FliW is a bacterial flagellar assembly factor, and the version targeted here came from Eubacteriales. Its binding site was a patch of largely hydrophobic strands, bordered by loops that offered aromatic rings, charged side chains and exposed backbone.

The target sequence, which may be one domain of the protein: MEIMTRDFGKVNIDESKIFNFPSGLFAFEECRQFALLSPLGDGVYPMWLQSTENVTPCFIVFDPAIIDGAYKITLNSSEKKLLKINDSSNVRCLSIAVVPEDYKKTTVNMKCPIVINSDENLAAQVILPEKYEIRLPIYVDKGAK

The starting design, a 63-residue minibinder with two helices at the interface: LSPSLEKNMEKFAKLLRKLAKRKIKEMRASGEIGPGEKMTVAEAWRRMERSERAHAEYFGEKH

Here is the predicted structure of the unmutated complex.
Amino acid sequence: MEIMTRDFGKVNIDESKIFNFPSGLFAFEECRQFALLSPLGDGVYPMWLQSTENVTPCFIVFDPAIIDGAYKITLNSSEKKLLKINDSSNVRCLSIAVVPEDYKKTTVNMKCPIVINSDENLAAQVILPEKYEIRLPIYVDKGAK
Amino acid sequence: LSPSLEKNMEKFAKLLRKLAKRKIKEMRASGEIGPGEKMTVAEAWRRMERSERAHAEYFGEKH
């Protein structure tokens, strides 16, 4: 599929990188399909989550597990049904970031990840029951108490 | 922050600054910004990130 992107002009995207969002995203519920772009290299974060339907919205995303190695998610039955998730499903998470010009002030939404059923190319943003930060700084002062 | 993620963030930041500079050049070529009108890299970067900020503000308004 060829799409117009916010940052890279026209890009030809493999179908395996295109995900359907039945409920869109919070604040962008009308945007129902996104492509995942890896300009820094295959599997290299951060990535771009680009609407295939318009040049905007476009989001910068991280894998929350590389930010917090203990990251875990709990999905309820409604969320599993929406995403067609079962015990054998390949599940992936993305966290939306805000990246200001001073990139060391980047924050990520760990509380409300995008959950992807990779087998079905279905995705949804969920609100986790676990205690995670909506605006987690990725550059933290390790000496703070 | 792990050393590998920090290296990726440095590459990412360089790419975004390059894209912001290109965006300024495109806006001048199209007439979106006028001939004496200044546009900084910071302002172009802010325009590029509007979706991310709008999404983040949605959660801030719920508290």

Every structure and binding outcome described here was predicted by a model, not measured. Each mutant was built on the working design, meaning the best one so far, and compared with it. Substitutions are always in the binder, and target residues are identified as such.

The first mutant, F59V, changed a ring on the binder's second helix that rested against FliW's F26, C112 and I134. The calculation was indifferent, and the starting design stayed. Valine still reached the target's F26 and I134, though not C112, suggesting that a smaller hydrophobic group could do most of the job.

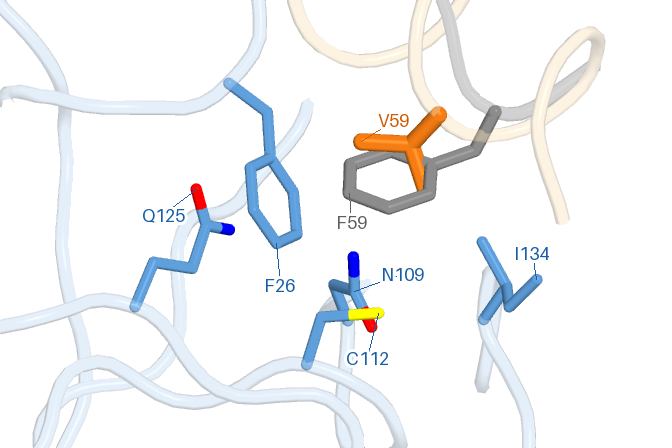
F59V beside target F26, C112 and I134, with the old side chain in gray, the new one in orange and target residues in blue. Only one of the repeated predictions is pictured each time, with dashes for its possible hydrogen bonds; the text counts only contacts that most of the models share.

Next came N8L, F12W, Y58V and H63Y. On the target, N8 had touched V44; F12 had sat among P46, W48, I60 and V99; Y58 had covered F26 and A27; and H63 had grazed I134. The combination was computed to be unfavorable and was dropped. W12 traded FliW's W48 and I60 for F62 and T106, while binder L5 and M9 lost their hold on that same F62. L8 made only glancing contact, V58 kept its predecessor's partners, and Y63 met target K111 and I134. The bulky tryptophan may have crowded its neighbors, though its effect was not isolated.

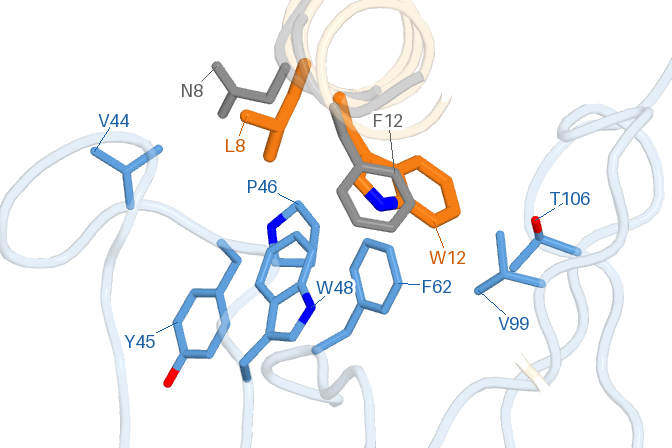
F12W and N8L with target V44, P46, W48, F62 and V99.

M9R, L19E, R53Q and F59W were tried together. M9 had nestled among FliW's P46, F62, Y103, I138 and Y139, L19 lay on target D7 and F8, and F59 occupied the patch around target F26. R53 had no steady partner. This mutant was far less likely to bind, by the model, and was discarded. It could not be placed reliably on the target, so its contacts were unknown. Putting a charge into the hydrophobic surroundings of position 9 was one plausible cause.

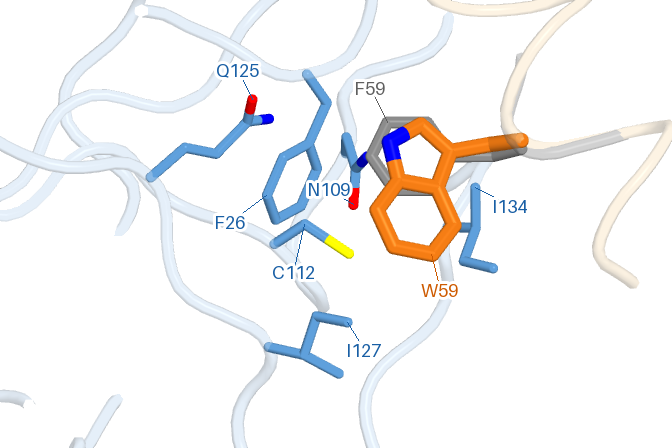
F59W with target F26, C112, I127 and I134.

Another mutant combined L5I, L15F, W45F and M48F. L5 had leaned on FliW's F62, and L15 on its F8 and W48. W45 had lain against target P100 and E101 while hydrogen bonding to the V99 backbone, and M48 had bonded to target R6 through its own backbone. The calculation disfavored the set, which was not kept. No dependable pose emerged to explain why, although phenylalanine lacks the ring NH that lets tryptophan donate a hydrogen bond.

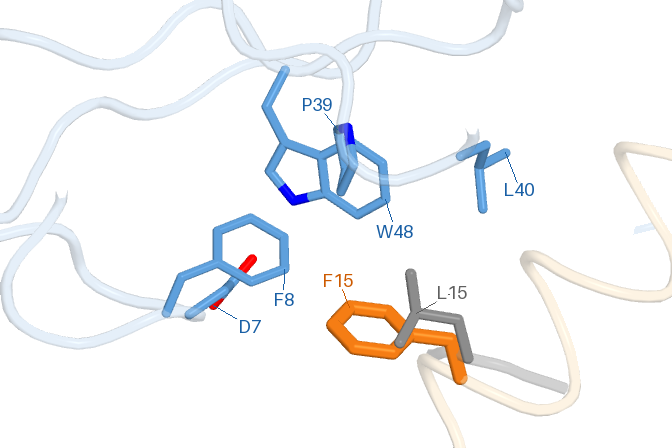
L15F near target F8, L40 and W48.

L5Y, N8H, F12L and E52N followed. The first three replaced residues touching the target's F62, its V44 and its pocket around P46 and W48, respectively. E52 had formed a salt bridge with FliW's R6 and rested on its F59 and V98. By the model, binding became less likely, so the starting design remained. The binder's placement was again uncertain. A neutral asparagine cannot form that salt bridge, but any of the four substitutions could have contributed.

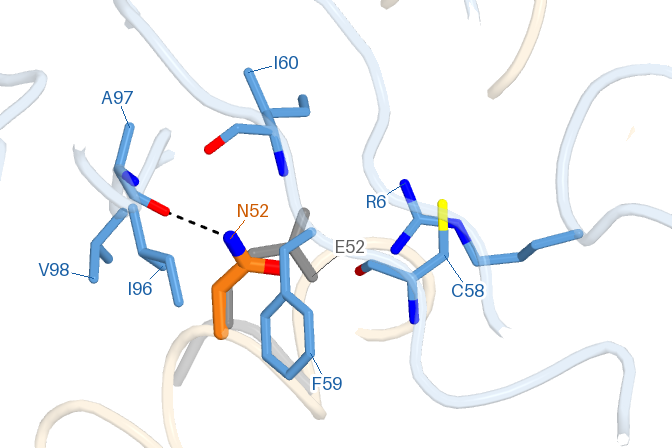
E52N with target R6, F59 and V98.

F12I was then made alone, replacing the ring that sat among FliW's P46, W48, I60 and V99. It was computed to be favorable, and this mutant became the working design. Isoleucine kept target P46 and W48 and added L40. Nearby, binder N8 gained contact with target L40 and a hydrogen bond to the Y45 backbone, and binder L5 reached target I66, although L19 slipped off target F8. The smaller hydrophobic side chain may have let the start of the first helix settle closer.

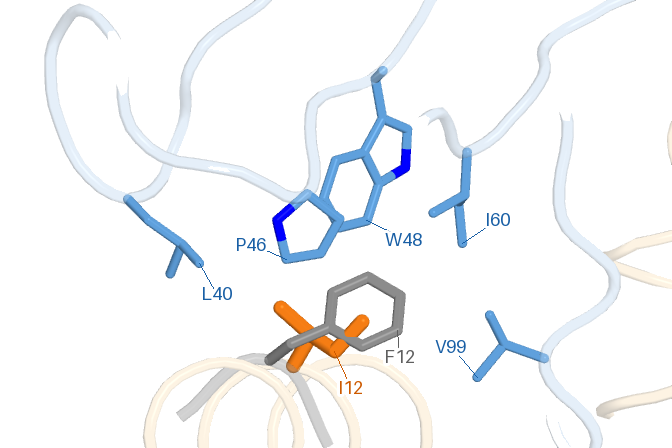
F12I among target L40, P46, W48, I60 and V99.

On that background came N8M and R53M. N8 now touched FliW's L40 and bonded to its Y45 backbone, while R53 lay against its V98. The pair was strongly disfavored by the calculation and set aside. M8 lodged against target Y45, P46 and F62 without the hydrogen bond, and M53 only brushed V98. Binder K11 and I12 both lost target L40. Removing a polar anchor may have shifted the first helix, though the two substitutions were not separated.

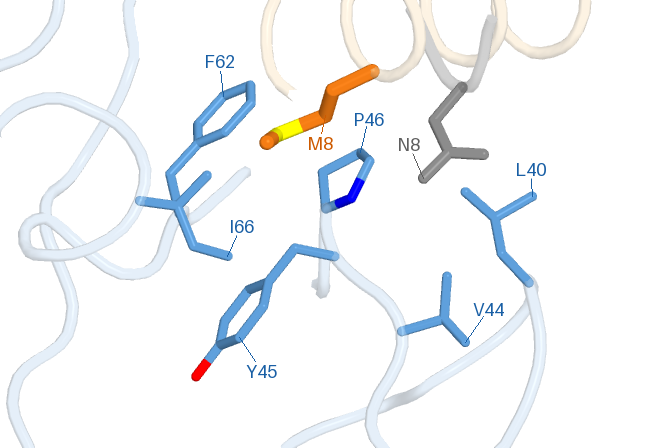
N8M with target L40, Y45, P46 and F62.

The next mutant carried L5R, L19I, A42K and A56V. L5 had covered FliW's F62 and I66, L19 had touched its D7, A42 had skimmed its E101, and the backbone of A56 had bonded to its R135. The model made this one far less likely to bind, and it went no further. R5 only grazed target I67 and I138, and binder N8 lost its hydrogen bond. I19 met target D7 and F8, V56 met target V98 and R135, and K42 found no lasting partner. A charge replacing the leucine on a hydrophobic patch was a reasonable suspect.

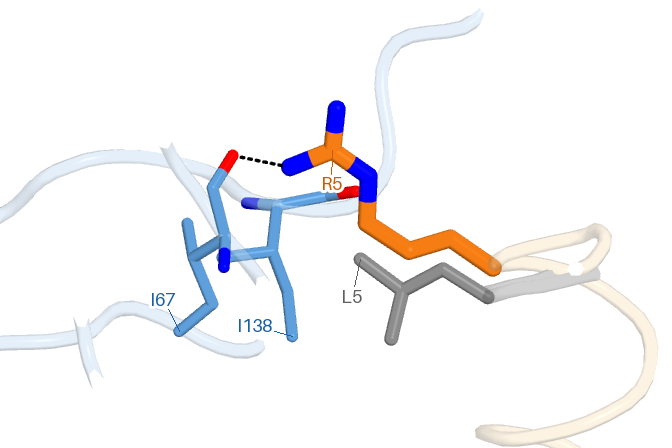
L5R near target I67 and I138, with the old binder laid onto the new pose.

L16M and W45R changed one residue in each helix. L16 had touched FliW's I60, and W45 had lain along its V99 to E101 loop, bonding to the V99 backbone. The calculation favored the pair, and both joined F12I in the working design. M16 reached target V99 as well as I60, while R45 hydrogen bonded to the backbone of both V99 and P100. Farther along, binder S51 and H55 picked up target F28. Arginine's several donors suit exposed carbonyls, and methionine can bend into hydrophobic gaps, so either or both may have helped.

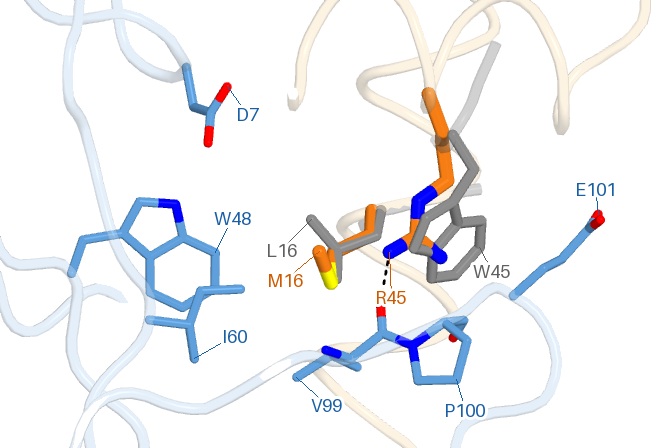
W45R and L16M with target I60, V99, P100 and E101.

E10K and E49Q replaced two glutamates, the first resting on FliW's Y103 and the second just within reach of its R6 and V99. Binding was about as likely as before, by the model, and the working design was left alone. K10 stayed on target Y103, and Q49 gained a hydrogen bond to the V99 backbone, while binder S51 lost target F28. The extra bond brought no clear net gain in this pairing.

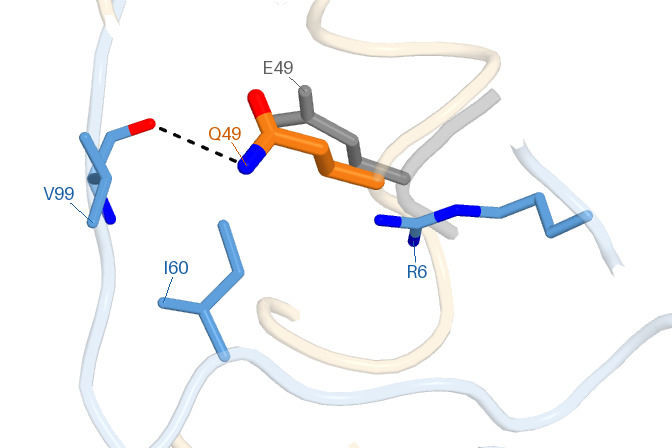
E49Q beside target R6, I60 and V99.

I12T was paired with K62A. I12 had filled the space between FliW's L40, P46, W48 and V99, and K62, in the binder's tail, had lain against target R135. The result was computed to be unfavorable, so neither was adopted. T12 retained only target P46, A62 had no stable contact, and binder M48 lost its backbone bond to target R6. Threonine was probably too small and polar for the pocket, although the lost tail contact could also have mattered.

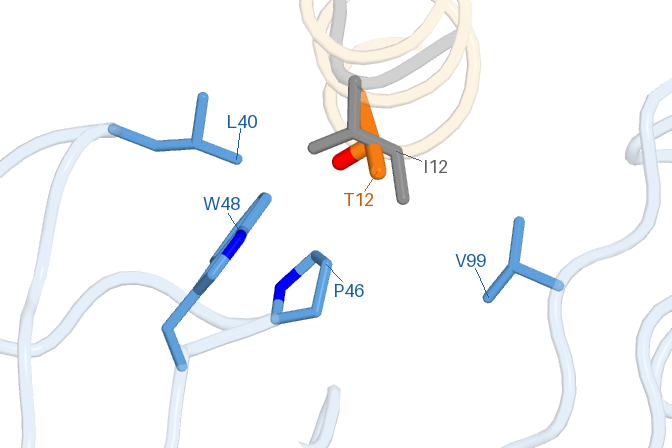
I12T among target L40, P46, W48 and V99.

The single substitution L19H altered a first-helix leucine that rested on FliW's D7. It left the binder less likely to bind, by the model, and leucine stayed. Yet histidine touched target R6 and D7, hydrogen bonded to the backbone of both, and bonded to the D7 side chain too. These contacts did not explain the outcome. Perhaps the new bonds failed to repay the cost of stripping water from polar groups.

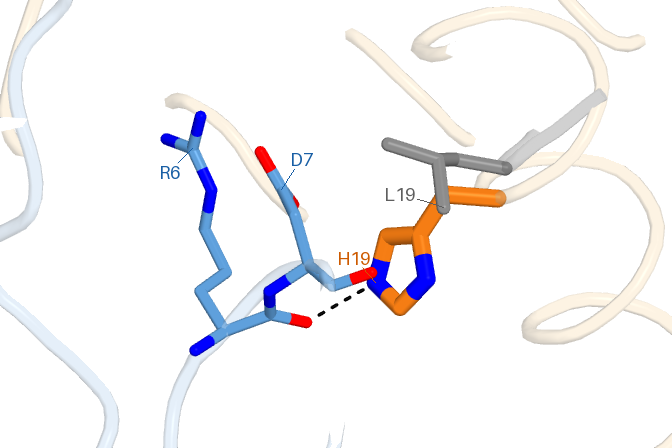
L19H with target R6 and D7.

L1A, E6V, L15V and A54G each shortened a side chain. L1 had lain on FliW's I138 and Y139, E6 on its Y139, L15 on its F8 and W48, and A54 on its F28. The calculation heavily disfavored this mutant, which was abandoned. It yielded no trustworthy pose. Thinning several contacts at once could have been responsible, as could less stable helices, since valine and glycine are both poor helix formers.

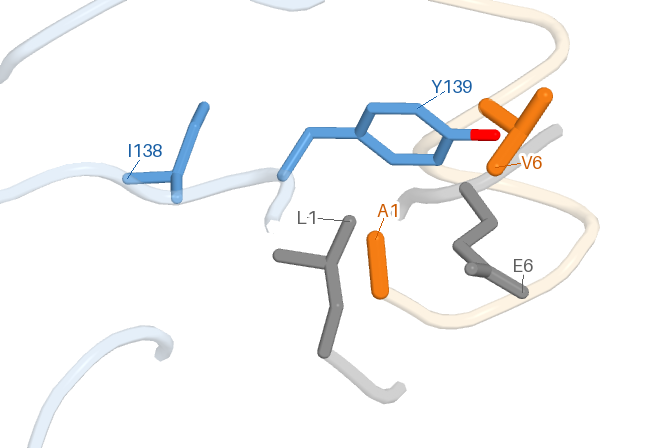
L1A and E6V beside target I138 and Y139.

Then came K11R, I12F, E49Q and R53Y. K11 had touched FliW's L40, I12 had sat among its L40, P46, W48 and V99, E49 had grazed its R6 and V99, and R53 by now had no consistent partner. This mutant was more likely to bind, by the model, and became the working design. R11 added a hydrogen bond to the target's L40 backbone, Q49 bonded to its V99 backbone, and Y53 settled on its V98. The restored F12 met target P46, W48, I60 and V99, while binder N8 gave up its hydrogen bond and returned to target V44.

No single substitution could claim the gain. Isoleucine had earlier been favored over phenylalanine at position 12, so either the preference depended on its neighbors or the other changes outweighed a cost.

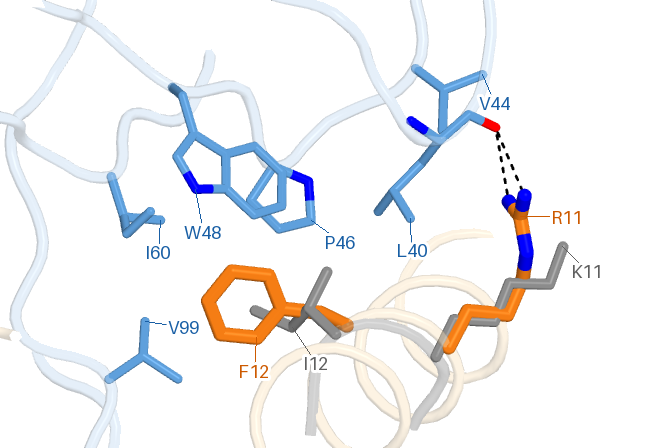
I12F and K11R with target L40, P46, W48, I60 and V99.

N8V, V41H, Y53L and H55F were applied to this new background. N8 had touched FliW's V44, V41 had skimmed its E101, and Y53 had covered its V98. H55 had sat against target F28, F59 and I96 while hydrogen bonding to Q125. The set was computed to be highly unfavorable and was not carried forward. F55 touched target F59, I96 and Q125 but could not make the hydrogen bond, and L53 scarcely reached V98. V8 kept target V44, H41 found no firm contact, and binder L5 and E6 lost target F62 and Y139, respectively. Losing histidine's polar bond and tyrosine's broad face may both have hurt.

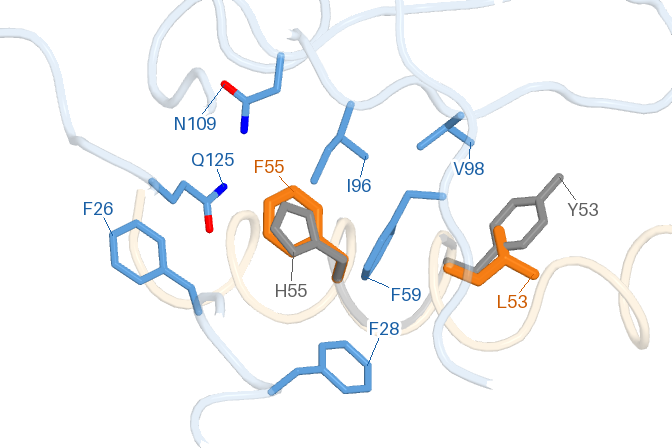
H55F and Y53L with target F28, F59, I96, V98 and Q125.

M9I and L15I put two branched side chains into the first helix, where M9 had contacted FliW's P46, F62, Y103 and T106, and L15 its F8 and W48. The calculation showed no real preference, so the working design held. I9 lay against target F62, Y103 and Y139, while I15 only brushed F8 and L40. New contacts elsewhere, including a hydrogen bond from binder E10 to target Y103, may have offset the looser fit.

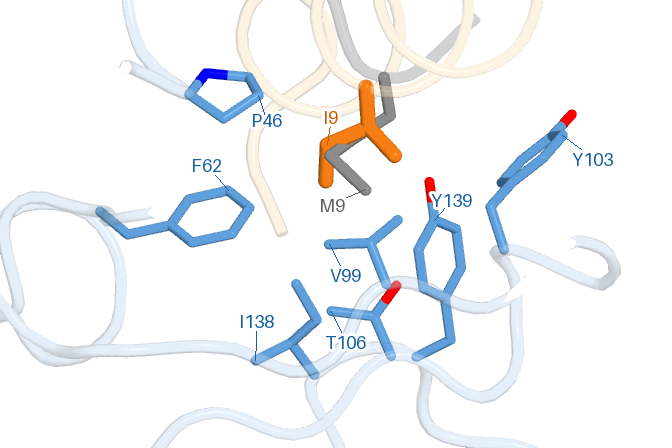
M9I among target P46, F62, Y103, T106 and Y139.

L19F returned to the leucine resting on FliW's D7. It was computed to be roughly neutral and was not retained. The ring reached target F8 as well as D7, while binder L15 lost target F8 and W48. Set beside L19H, this suggested that polarity mattered more here than the presence of a ring.

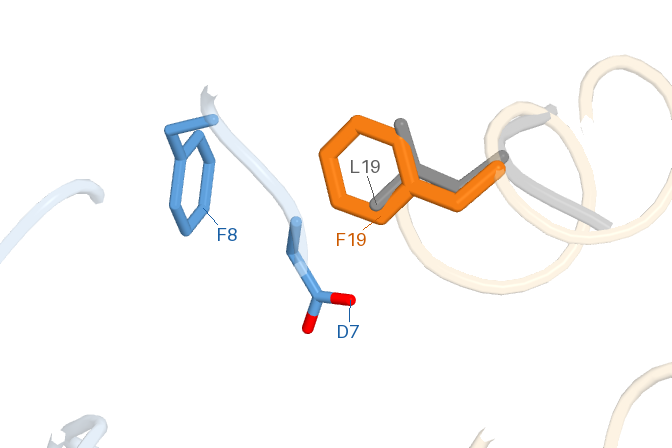
L19F beside target D7 and F8.

L19F was also combined with E10K, changing both the leucine on FliW's D7 and a glutamate that now only skimmed its Y103. By the model, the mutant was neither more nor less likely to bind, and nothing was carried forward. F19 again touched target D7 and F8, this time at no cost to binder L15, and K10 remained at the fringe of target Y103. The added aromatic contact appeared to be worth little.

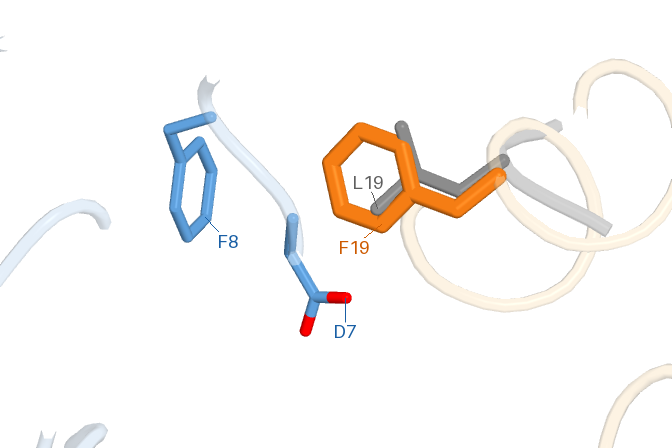
L19F, from the double mutant, with target D7 and F8.

E10K was then tested alone, at the same glancing contact with FliW's Y103. The computed outcome was essentially unchanged, and glutamate stayed. Lysine hardly engaged that tyrosine either, though binder M9 regained target I138. Tolerance of a full charge reversal suggested that position 10 faced mostly solvent.

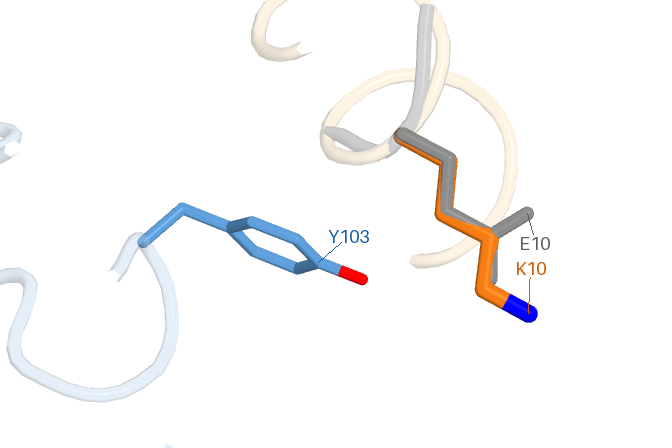
E10K near target Y103.

The best design overall was therefore the one produced by K11R, I12F, E49Q and R53Y. It differed from the start by K11R, L16M, W45R, E49Q and R53Y, with position 12 back at phenylalanine. By the model, it was far more likely to bind than the starting design, and its interface was predicted with confidence.

The final sequence: LSPSLEKNMERFAKLMRKLAKRKIKEMRASGEIGPGEKMTVAEARRRMQRSEYAHAEYFGEKH

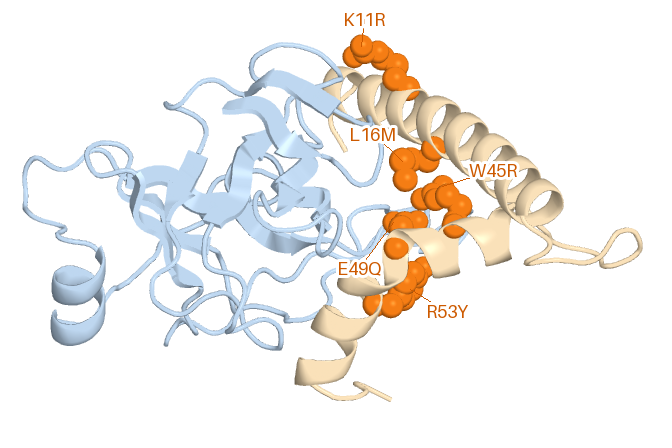
The whole final complex, with the target in pale blue, the binder in pale orange and side chains that differ from the start as orange spheres.

Taken together, the predictions favored a binder with a hydrophobic face along its first helix. L5 covered FliW's F62 and I66, methionine or isoleucine at position 9 met its F62 and Y103, and L15 lay on its F8 and W48. Position 12 suited phenylalanine or isoleucine against target P46 and W48. On the second helix, Y53 covered target V98, while Y58 and a hydrophobic residue at position 59 lay against target F26.

Around that core, the favored designs offered hydrogen bond donors to exposed target backbone: R11 to FliW's L40, R45 to its V99 and P100, and Q49 to its V99. These arrived alongside other substitutions, so their individual worth remained uncertain. The same designs kept N8, the salt bridge from E52 to target R6, and the hydrogen bond from H55 to target Q125. Position 10 accepted either charge, and position 19 accepted leucine or phenylalanine.

The clearest thing to avoid was histidine at position 19, which was disfavored on its own despite its extra hydrogen bonds. With the caution due to grouped substitutions, the predictions also argued against charges at positions 5 and 9, threonine or tryptophan at position 12, replacing N8, E52 or H55, and trimming several interface side chains at once.